User: The target is a response regulator from Alphaproteobacteria.

Target sequence: MVFGKKKRRIVRVLIVEDEPLVAFDAEHYLTEEGFTVVATTDSVGEAIGHIIAAEKPDIVLVDLGLRDGNGADVAHAACAENIPVLIVSGRDPGEIQAIGLGCLTKPYKQRDLLAAIDICEALGEGKMPKRLPPGLRLFQSAAQ

Starting antibody Fv, numbered sequentially along each chain: VH: QVQLQESGPGLVKPSQTLSLTCSFSGFSGSIKYVSVGWIRQPSGKGLEWLAYIDYYDETYYNPSLKSRLTISKDTSKNQVSLKITSVTAADTAVYFCARGVFGFFFYWGQGTLVTVSS VL: DIQMTQSTSSLSASVGDRVTITCRASQRIGNQLAWYQQKPGKAVKLLIYYASRLYSGVPSRFSGSGSGTDYTLTISSLQQEDFATYFCQQMYSTPLTFGQGTKLEIK

Predicted structure:
């Protein structure tokens, strides 16, 4: 906890990641930073269940490089529900798979994950960030 | 709360084209990635799937009606439409639009009755 | 086309009963099955997806099971609000197809 703690609109996080160490690290760090991680899963069925529920995540962190290739489908479903999506991937998805707000390239520092989520919140409020953390690229569609 | 509302003519004469619209209320974003299906139910009978448009805008039709059906998405109006040509009394039913994901329908409109009669 | 068969069209039960509704597919569908509830004059509601996953907000007395071609919806202790018609639907391939429905009536 820091003095003058920021009041966040993004609090509930869904993590879709099939690499256990990456998933565990993200969940632990975000929990310590005051987020509610609603689920950490590699299951399409579990992820979809949270996305289409009445009480939705505020953001989805999804790796398009899931072993079965379903990460893009989960990302599209979240976009259909107007849930911000941050791609977290070992490589930039390019323009064809530019789903959601942006991509944070693995490996990343925990601090940069937090900064990326804060930028996603600012974008949802119509604000444009002046600086991006290393490894974060915003998609051009995010301006729309 | 986002809600789906079907709208249609109520009464249609045989051989005419039935046009239905699914509107999204309370929805501030684009429906670009929203998948929608149309399902109908004749009085006292079961559910019949008609058409589906997925988030890639790929369309799927029930082959028993395929030549008569057109589903389309208008992202500027946040609407999904279904047209059924050359209607007969067999097309009398309650028509539902429903939000889909991977072929199942997690949120349904209330339905709109369409009667085909001279 | 995959036919979905609900062999029981109508079922009578009392509040508190355990009720099982069955659905059979004409081929294996890999647990790509959903269950819906419909009440007269009301929107259709999703109960179960992927054969056994409970949709958010659906009471825990509802459960789904089965594999291959044979699937069941179970209501462990029937409540007054559960009297409705129940449909299964396969989502394995197009055309998407529904069972005929099972109407659950008060005894």
């Amino acid at each position: 906890m820091v003095f003058g703690k920021k009041k966040r609109r993004i609090v509930r996080v869904l993590i879709v990641e099939d690499e256990p160490l990456v998933a565990f690290d993200a969940e632990h760090y975000l929990t310590e930073e005051g987020f509610t991680v609603v689920a950490t899963t590699d299951s399409v069925g579990e992820a979809i269940g949270h996305i289409i529920a009445a009480e939705k995540p505020d953001i989805v962190l999804v790796d398009l490089g899931l072993r079965d290739g379903n990460g893009a489908d989960v990302a599209h479903a979240a976009c259909a529900e107007n849930i911000p999506v941050l791609i977290v991937s070992g490589r930039d998805p390019g323009e064809i798979q530019a789903i959601g707000l942006g991509c944070l390239t693995k490996p990343y520092k925990q601090r940069d994950l937090l900064a990326a989520i804060d930028i996603c919140e600012a974008l949802g409020e119509g604000k444009m960030p002046k600086r991006l953390p290393p490894g974060l690229r915003l998609f051009q569609s995010a301006a729309q | 709360q986002v809600q789906l509302q079907e709208s249609g003519p109520g009464l249609v004469k045989p051989s005419q084209t039935l046009s239905l619209t699914c509107s999204f209320s309370g929805f501030s974003g684009s429906i670009k990635y929203v998948s929608v299906g149309w399902i109908r139910q004749p009085s006292g009978k079961g559910l019949e799937w008609l058409a589906y448009i997925d988030y890639y805008d790929e369309t799927y039709y029930n082959p028993s009606l395929k030549s008569r059906l057109t589903i389309s998405k208008d992202t500027s109006k946040n609407q999904v439409s279904l047209k059924i040509t050359s209607v007969t009394a067999a097309d009398t039913a309650v028509y539902f639009c429903a939000r889909g994901v991977f072929g199942f329908f997690f949120y349904w409109g209330q339905g709109t009755l369409v009667t085909v009669s001279s | 086309d995959i036919q979905m068969t609900q062999s029981t069209s109508s079922l009578s039960a009392s509040v508190g009963d355990r009720v099982t509704i069955t659905c059979r597919a004409s081929q294996r569908i890999g647990n790509q099955l959903a269950w819906y509830q419909q009440k007269p004059g009301k929107a259709v509601k999703l109960l179960i997806y992927y054969a056994s996953r409970l949709y958010s907000g659906v009471p825990s007395r509802f459960s789904g099971s089965g594999s291959g071609t044979d699937y069941t919806l179970t209501i462990s202790s029937l409540q007054q609000e559960d009297f409705a018609t129940y449909f299964c639907q396969q989502m394995y391939s197009t055309p998407l197809t529904f069972g005929q429905g099972t109407k659950l009536e008060i005894k």

Reply: All structures and binding effects discussed here are computed predictions, not measurements.

User: Would you keep the light-chain Y49N+Y50V variant or drop it?

Reply: Drop it; predicted binding suffers badly. In the starting design, light-chain Y49 hydrogen-bonds to the backbone of target G45, and light-chain Y50 rests against that glycine. The variant cannot be placed reliably on the target. Glycine leaves room for broad rings on a helix surface, which shorter side chains may fail to cover, but neither mutation can be blamed individually.

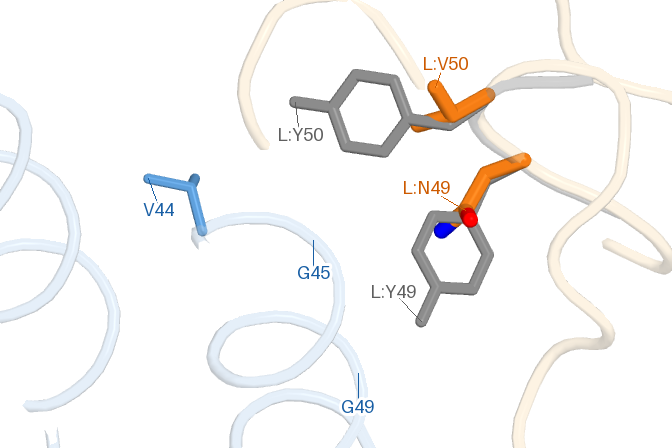
Light-chain Y49N+Y50V overlaid on the earlier pose near target V44, G45 and G49, with old side chains gray, new ones orange and target residues blue. Only one of the repeated predictions is pictured each time, with dashes for its possible hydrogen bonds; the description keeps to bonds found in a majority of the models.

User: Does heavy-chain S30E make this a better or a worse binder?

Reply: A far worse binder, by prediction. S30 in CDR-H1 only grazes target N82, yet the longer, negatively charged glutamate leaves the binding arrangement uncertain. So slight a contact does not explain the loss.

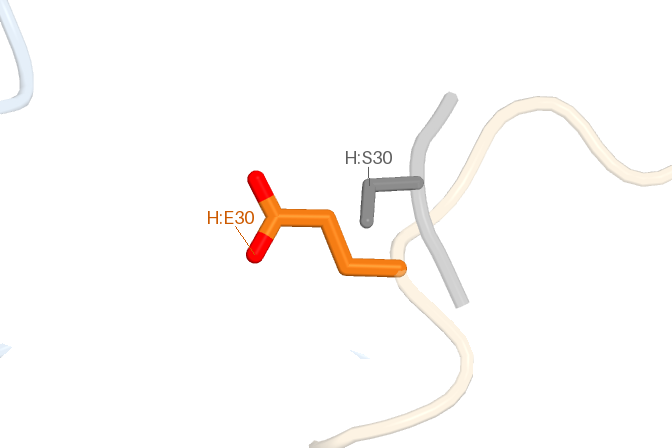
Heavy-chain S30E, with no target residue close enough to draw.

User: Does the heavy-chain F106R variant bind less or more avidly than the running best?

Reply: Much less avidly, as modelled. F106 in CDR-H3 lies against target I52 and E81. Arginine could in principle pair with E81, but no dependable complex emerges, suggesting that the ring's fit against the hydrophobic I52 matters more.

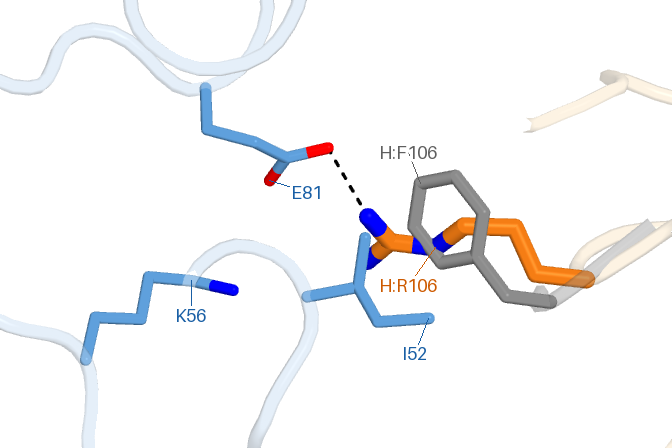
Heavy-chain F106R with target I52, K56 and E81.

User: Would you keep or drop heavy-chain F104Y?

Reply: Drop it; computed binding falls sharply. F104 in CDR-H3 also leans on target I52, whereas the tyrosine variant has no clear placement. The only addition is a hydroxyl, which may be costly to accommodate beside a nonpolar side chain.

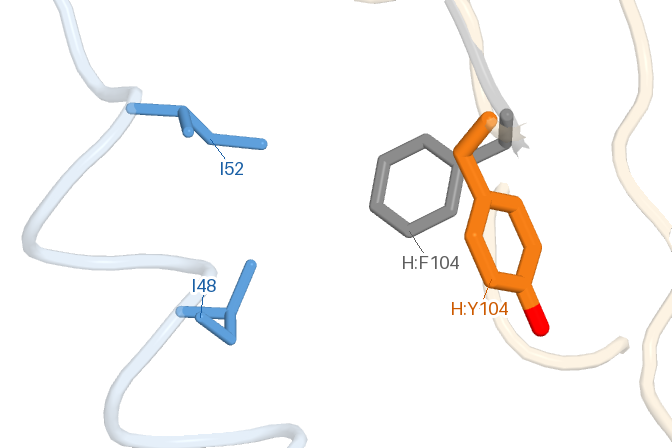
Heavy-chain F104Y overlaid on the earlier pose near target I48 and I52.

User: Is the binder better or worse with heavy-chain F106Y?

Reply: Better, the predictions say, so this becomes the running best. Tyrosine preserves the ring's contacts with target I52 and E81 and adds a hydrogen bond to E81. The position borders both a hydrophobic and an acidic residue, so a ring tipped with a hydrogen-bond donor plausibly suits both.

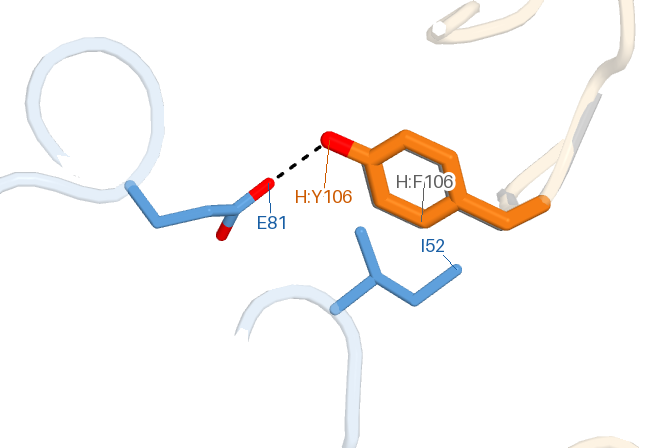
Heavy-chain F106Y with target I52 and E81.

User: Does light-chain Y55F make it bind less or more avidly?

Reply: About equally avidly, by prediction, so the running best keeps Y55. This CDR-L2 tyrosine presses against target I52 and hydrogen-bonds to its backbone. Phenylalanine retains the packing without the bond, which therefore seems to contribute little.

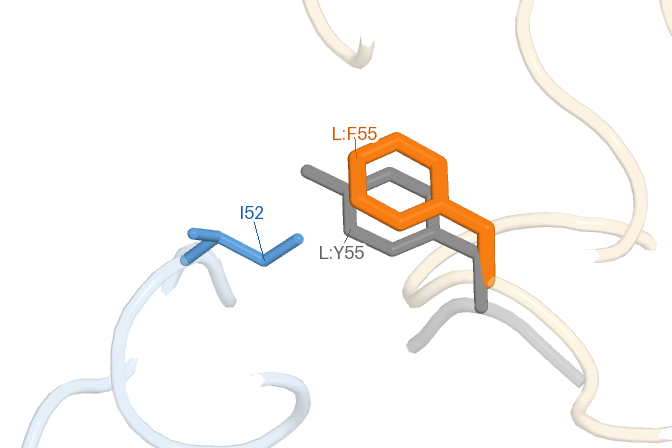
Light-chain Y55F with target I52.

User: Would you keep or drop heavy-chain R99Y + light-chain Y49S?

Reply: Drop it; binding is expected to suffer greatly. Heavy-chain R99 in CDR-H3 forms a salt bridge with target E81 and a hydrogen bond to the backbone of target A80. Light-chain Y49, a framework residue, touches target G45 and bonds to the backbone at G45 and G49 in the running best. The variant finds no convincing fit, and this pair alone cannot show which loss matters.

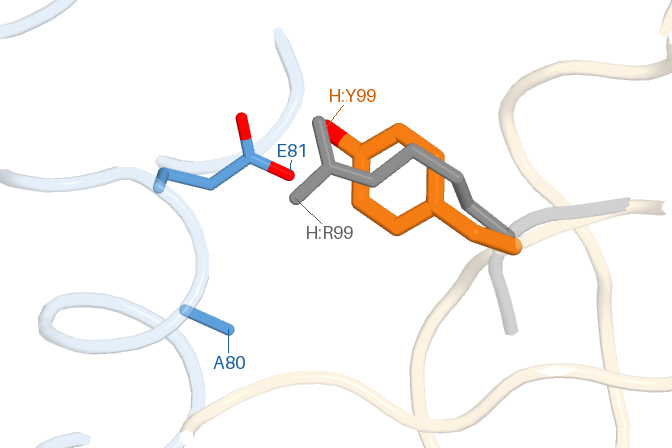
Heavy-chain R99Y from the paired variant, overlaid on the earlier pose near target A80 and E81.

User: Does heavy-chain R99Y alone give a better or a worse binder?

Reply: A far worse one, as computed. Even with light-chain Y49 intact, the complex cannot be modelled with confidence. Tyrosine lacks the positive charge that pairs with target E81 and may also miss the A80 backbone, so arginine appears to be an anchor.

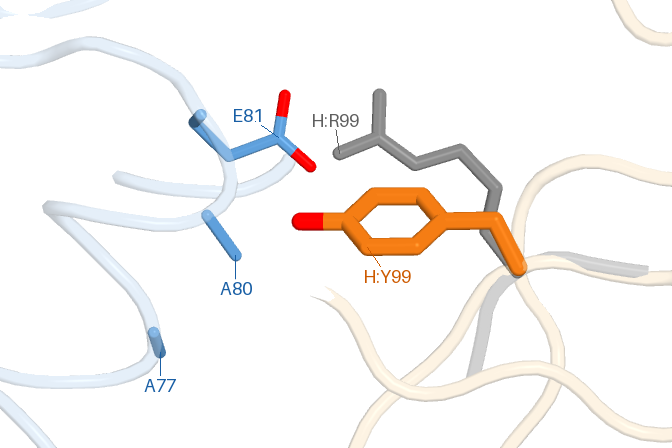
Heavy-chain R99Y overlaid on the earlier pose near target A77, A80 and E81.

User: Does the heavy-chain F102Y variant bind less or more avidly than the running best?

Reply: Far less avidly, in the prediction. F102 in CDR-H3 nestles against target V44, I48 and D73, and with tyrosine no trustworthy arrangement is found. This partly hydrophobic spot may have little tolerance for a longer, more polar side chain.

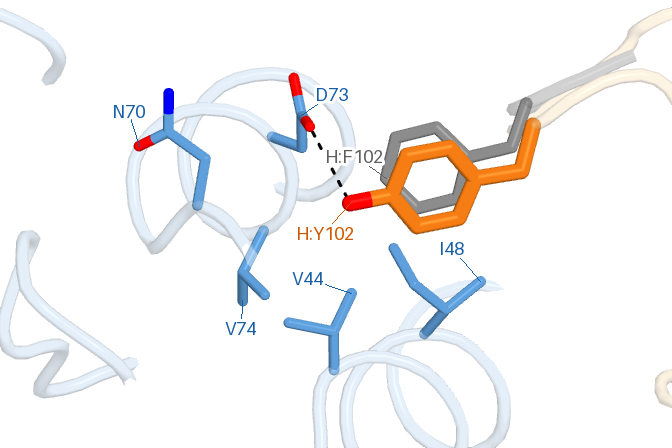
Heavy-chain F102Y with target V44, I48, N70, D73 and V74.

User: Is heavy-chain S35L+F102L one to keep or drop?

Reply: Keep it; predicted binding improves, and both mutations join F106Y in the running best. Heavy-chain position 35, in CDR-H1, makes no consistent target contact as either residue. Heavy-chain L102 stays against target I48 and D73 but gives up V44. Leucine may fit more comfortably than a rigid ring, though this variant cannot apportion the credit.

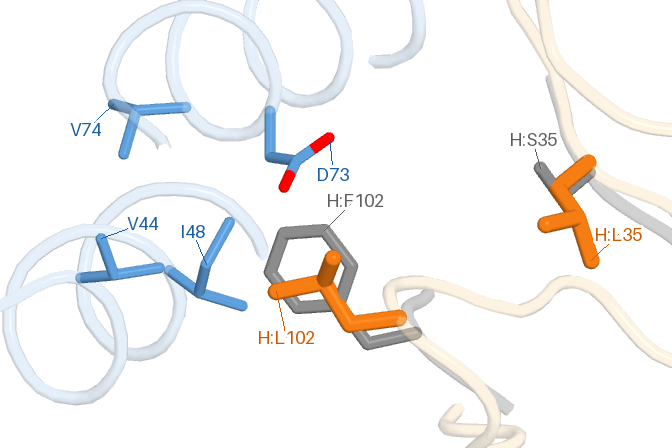
Heavy-chain S35L+F102L with target V44, I48, D73 and V74.

User: Does heavy-chain L102I turn this into a better or a worse binder?

Reply: A worse binder, as modelled, so leucine stays. Where leucine sits against target I48 and D73, isoleucine merely brushes D73, and heavy-chain Y33 also loses its contact with target A80. The two side chains are the same size, so branching nearer the backbone probably spoils the fit.

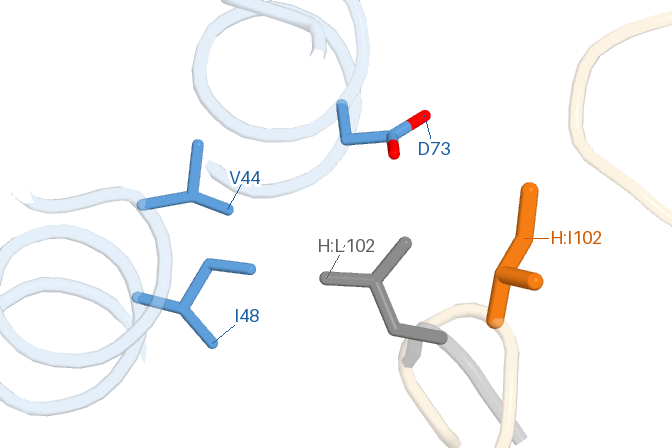
Heavy-chain L102I with target V44, I48 and D73.

User: With heavy-chain L35S, does it bind less or more avidly?

Reply: More avidly, by prediction, making this the running best. Neither residue steadily touches the target, so contacts do not explain the gain. Restoring serine does isolate heavy-chain F102L, however: that mutation accounts for the pair's improvement, while S35L holds it back.

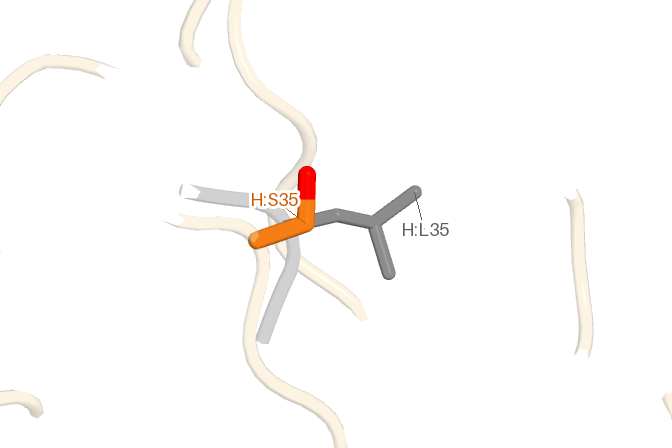
Heavy-chain L35S, with no target residue near enough to show.

User: Would you keep the heavy-chain V101M variant or drop it?

Reply: Drop it; modelled binding suffers. V101 in CDR-H3 contacts target I48, and methionine keeps that contact while also reaching A77. Touching more is not necessarily fitting better: the longer, flexible side chain may crowd the site or cost more to hold still.

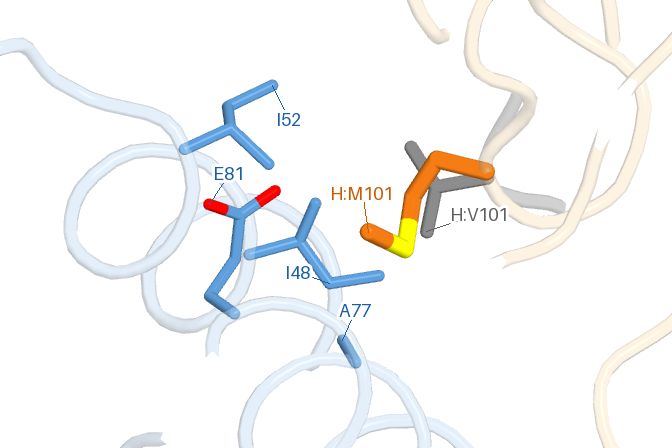
Heavy-chain V101M with target I48, I52, A77 and E81.

User: Is the heavy-chain Y56G variant a better or a worse binder?

Reply: Neither; predicted binding stays comparable, and the running best is unchanged. Y56 in CDR-H2 lies against target H76 and hydrogen-bonds to it, while glycine makes no lasting contact. Those interactions appear dispensable.

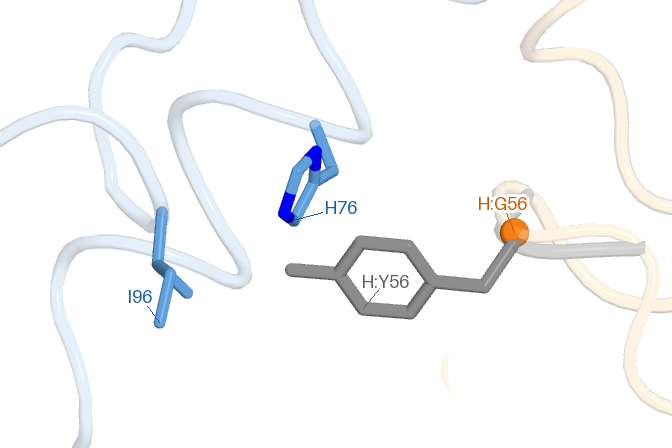
Heavy-chain Y56G with target H76 and I96.

User: Does the heavy-chain Y55L variant bind less or more avidly than the running best?

Reply: About equally avidly, as computed, so tyrosine stays. This CDR-H2 residue hydrogen-bonds to target D73 and rests on H76. Leucine keeps only the H76 contact, suggesting that the bond offers little advantage over leaving D73 to water.

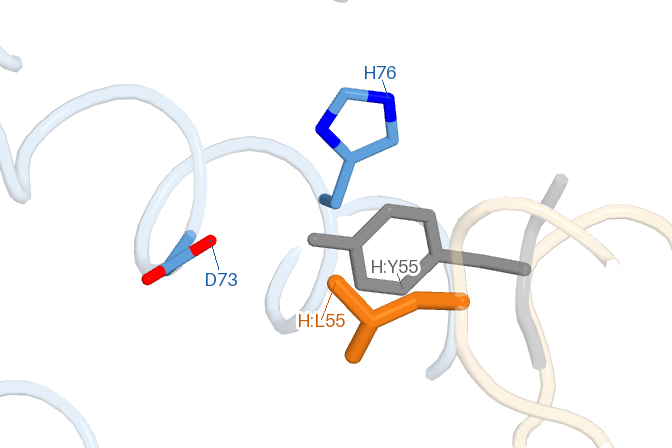
Heavy-chain Y55L with target D73 and H76.

User: Which design is best overall, and what does this target want from a binder?

Reply: The best carries heavy-chain F102L+F106Y. It is predicted to bind far better than the start, with moderate confidence in its modelled interface.

Its sequence: VH: QVQLQESGPGLVKPSQTLSLTCSFSGFSGSIKYVSVGWIRQPSGKGLEWLAYIDYYDETYYNPSLKSRLTISKDTSKNQVSLKITSVTAADTAVYFCARGVLGFFYYWGQGTLVTVSS VL: DIQMTQSTSSLSASVGDRVTITCRASQRIGNQLAWYQQKPGKAVKLLIYYASRLYSGVPSRFSGSGSGTDYTLTISSLQQEDFATYFCQQMYSTPLTFGQGTKLEIK

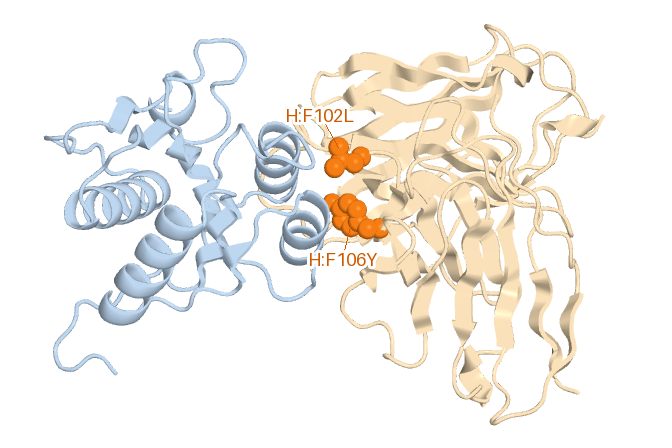
The whole final complex, with the target pale blue, the binder pale orange and heavy-chain L102 and Y106 as orange spheres.

The predictions favor a CDR-H3 that fits the helical patch around target I48 and I52 while offering polar partners to target E81. On the heavy chain, that means arginine at 99 for the salt bridge, compact valine at 101 and leucine at 102 against I48, phenylalanine at 104 against I52, and tyrosine at 106 to combine packing with a hydrogen bond to E81. Light-chain Y49 and Y50 near target G45 seem worth preserving, although neither is changed alone. Heavy-chain Y55 and Y56 and light-chain Y55 are more forgiving, each giving up a hydrogen bond with little predicted effect.

On the heavy chain, the predictions disfavor tyrosine at 99, 102 or 104, methionine at 101, isoleucine at 102 and arginine at 106. They also prefer serine to glutamate at 30 and to leucine at 35, even though those positions have little or no contact with the target.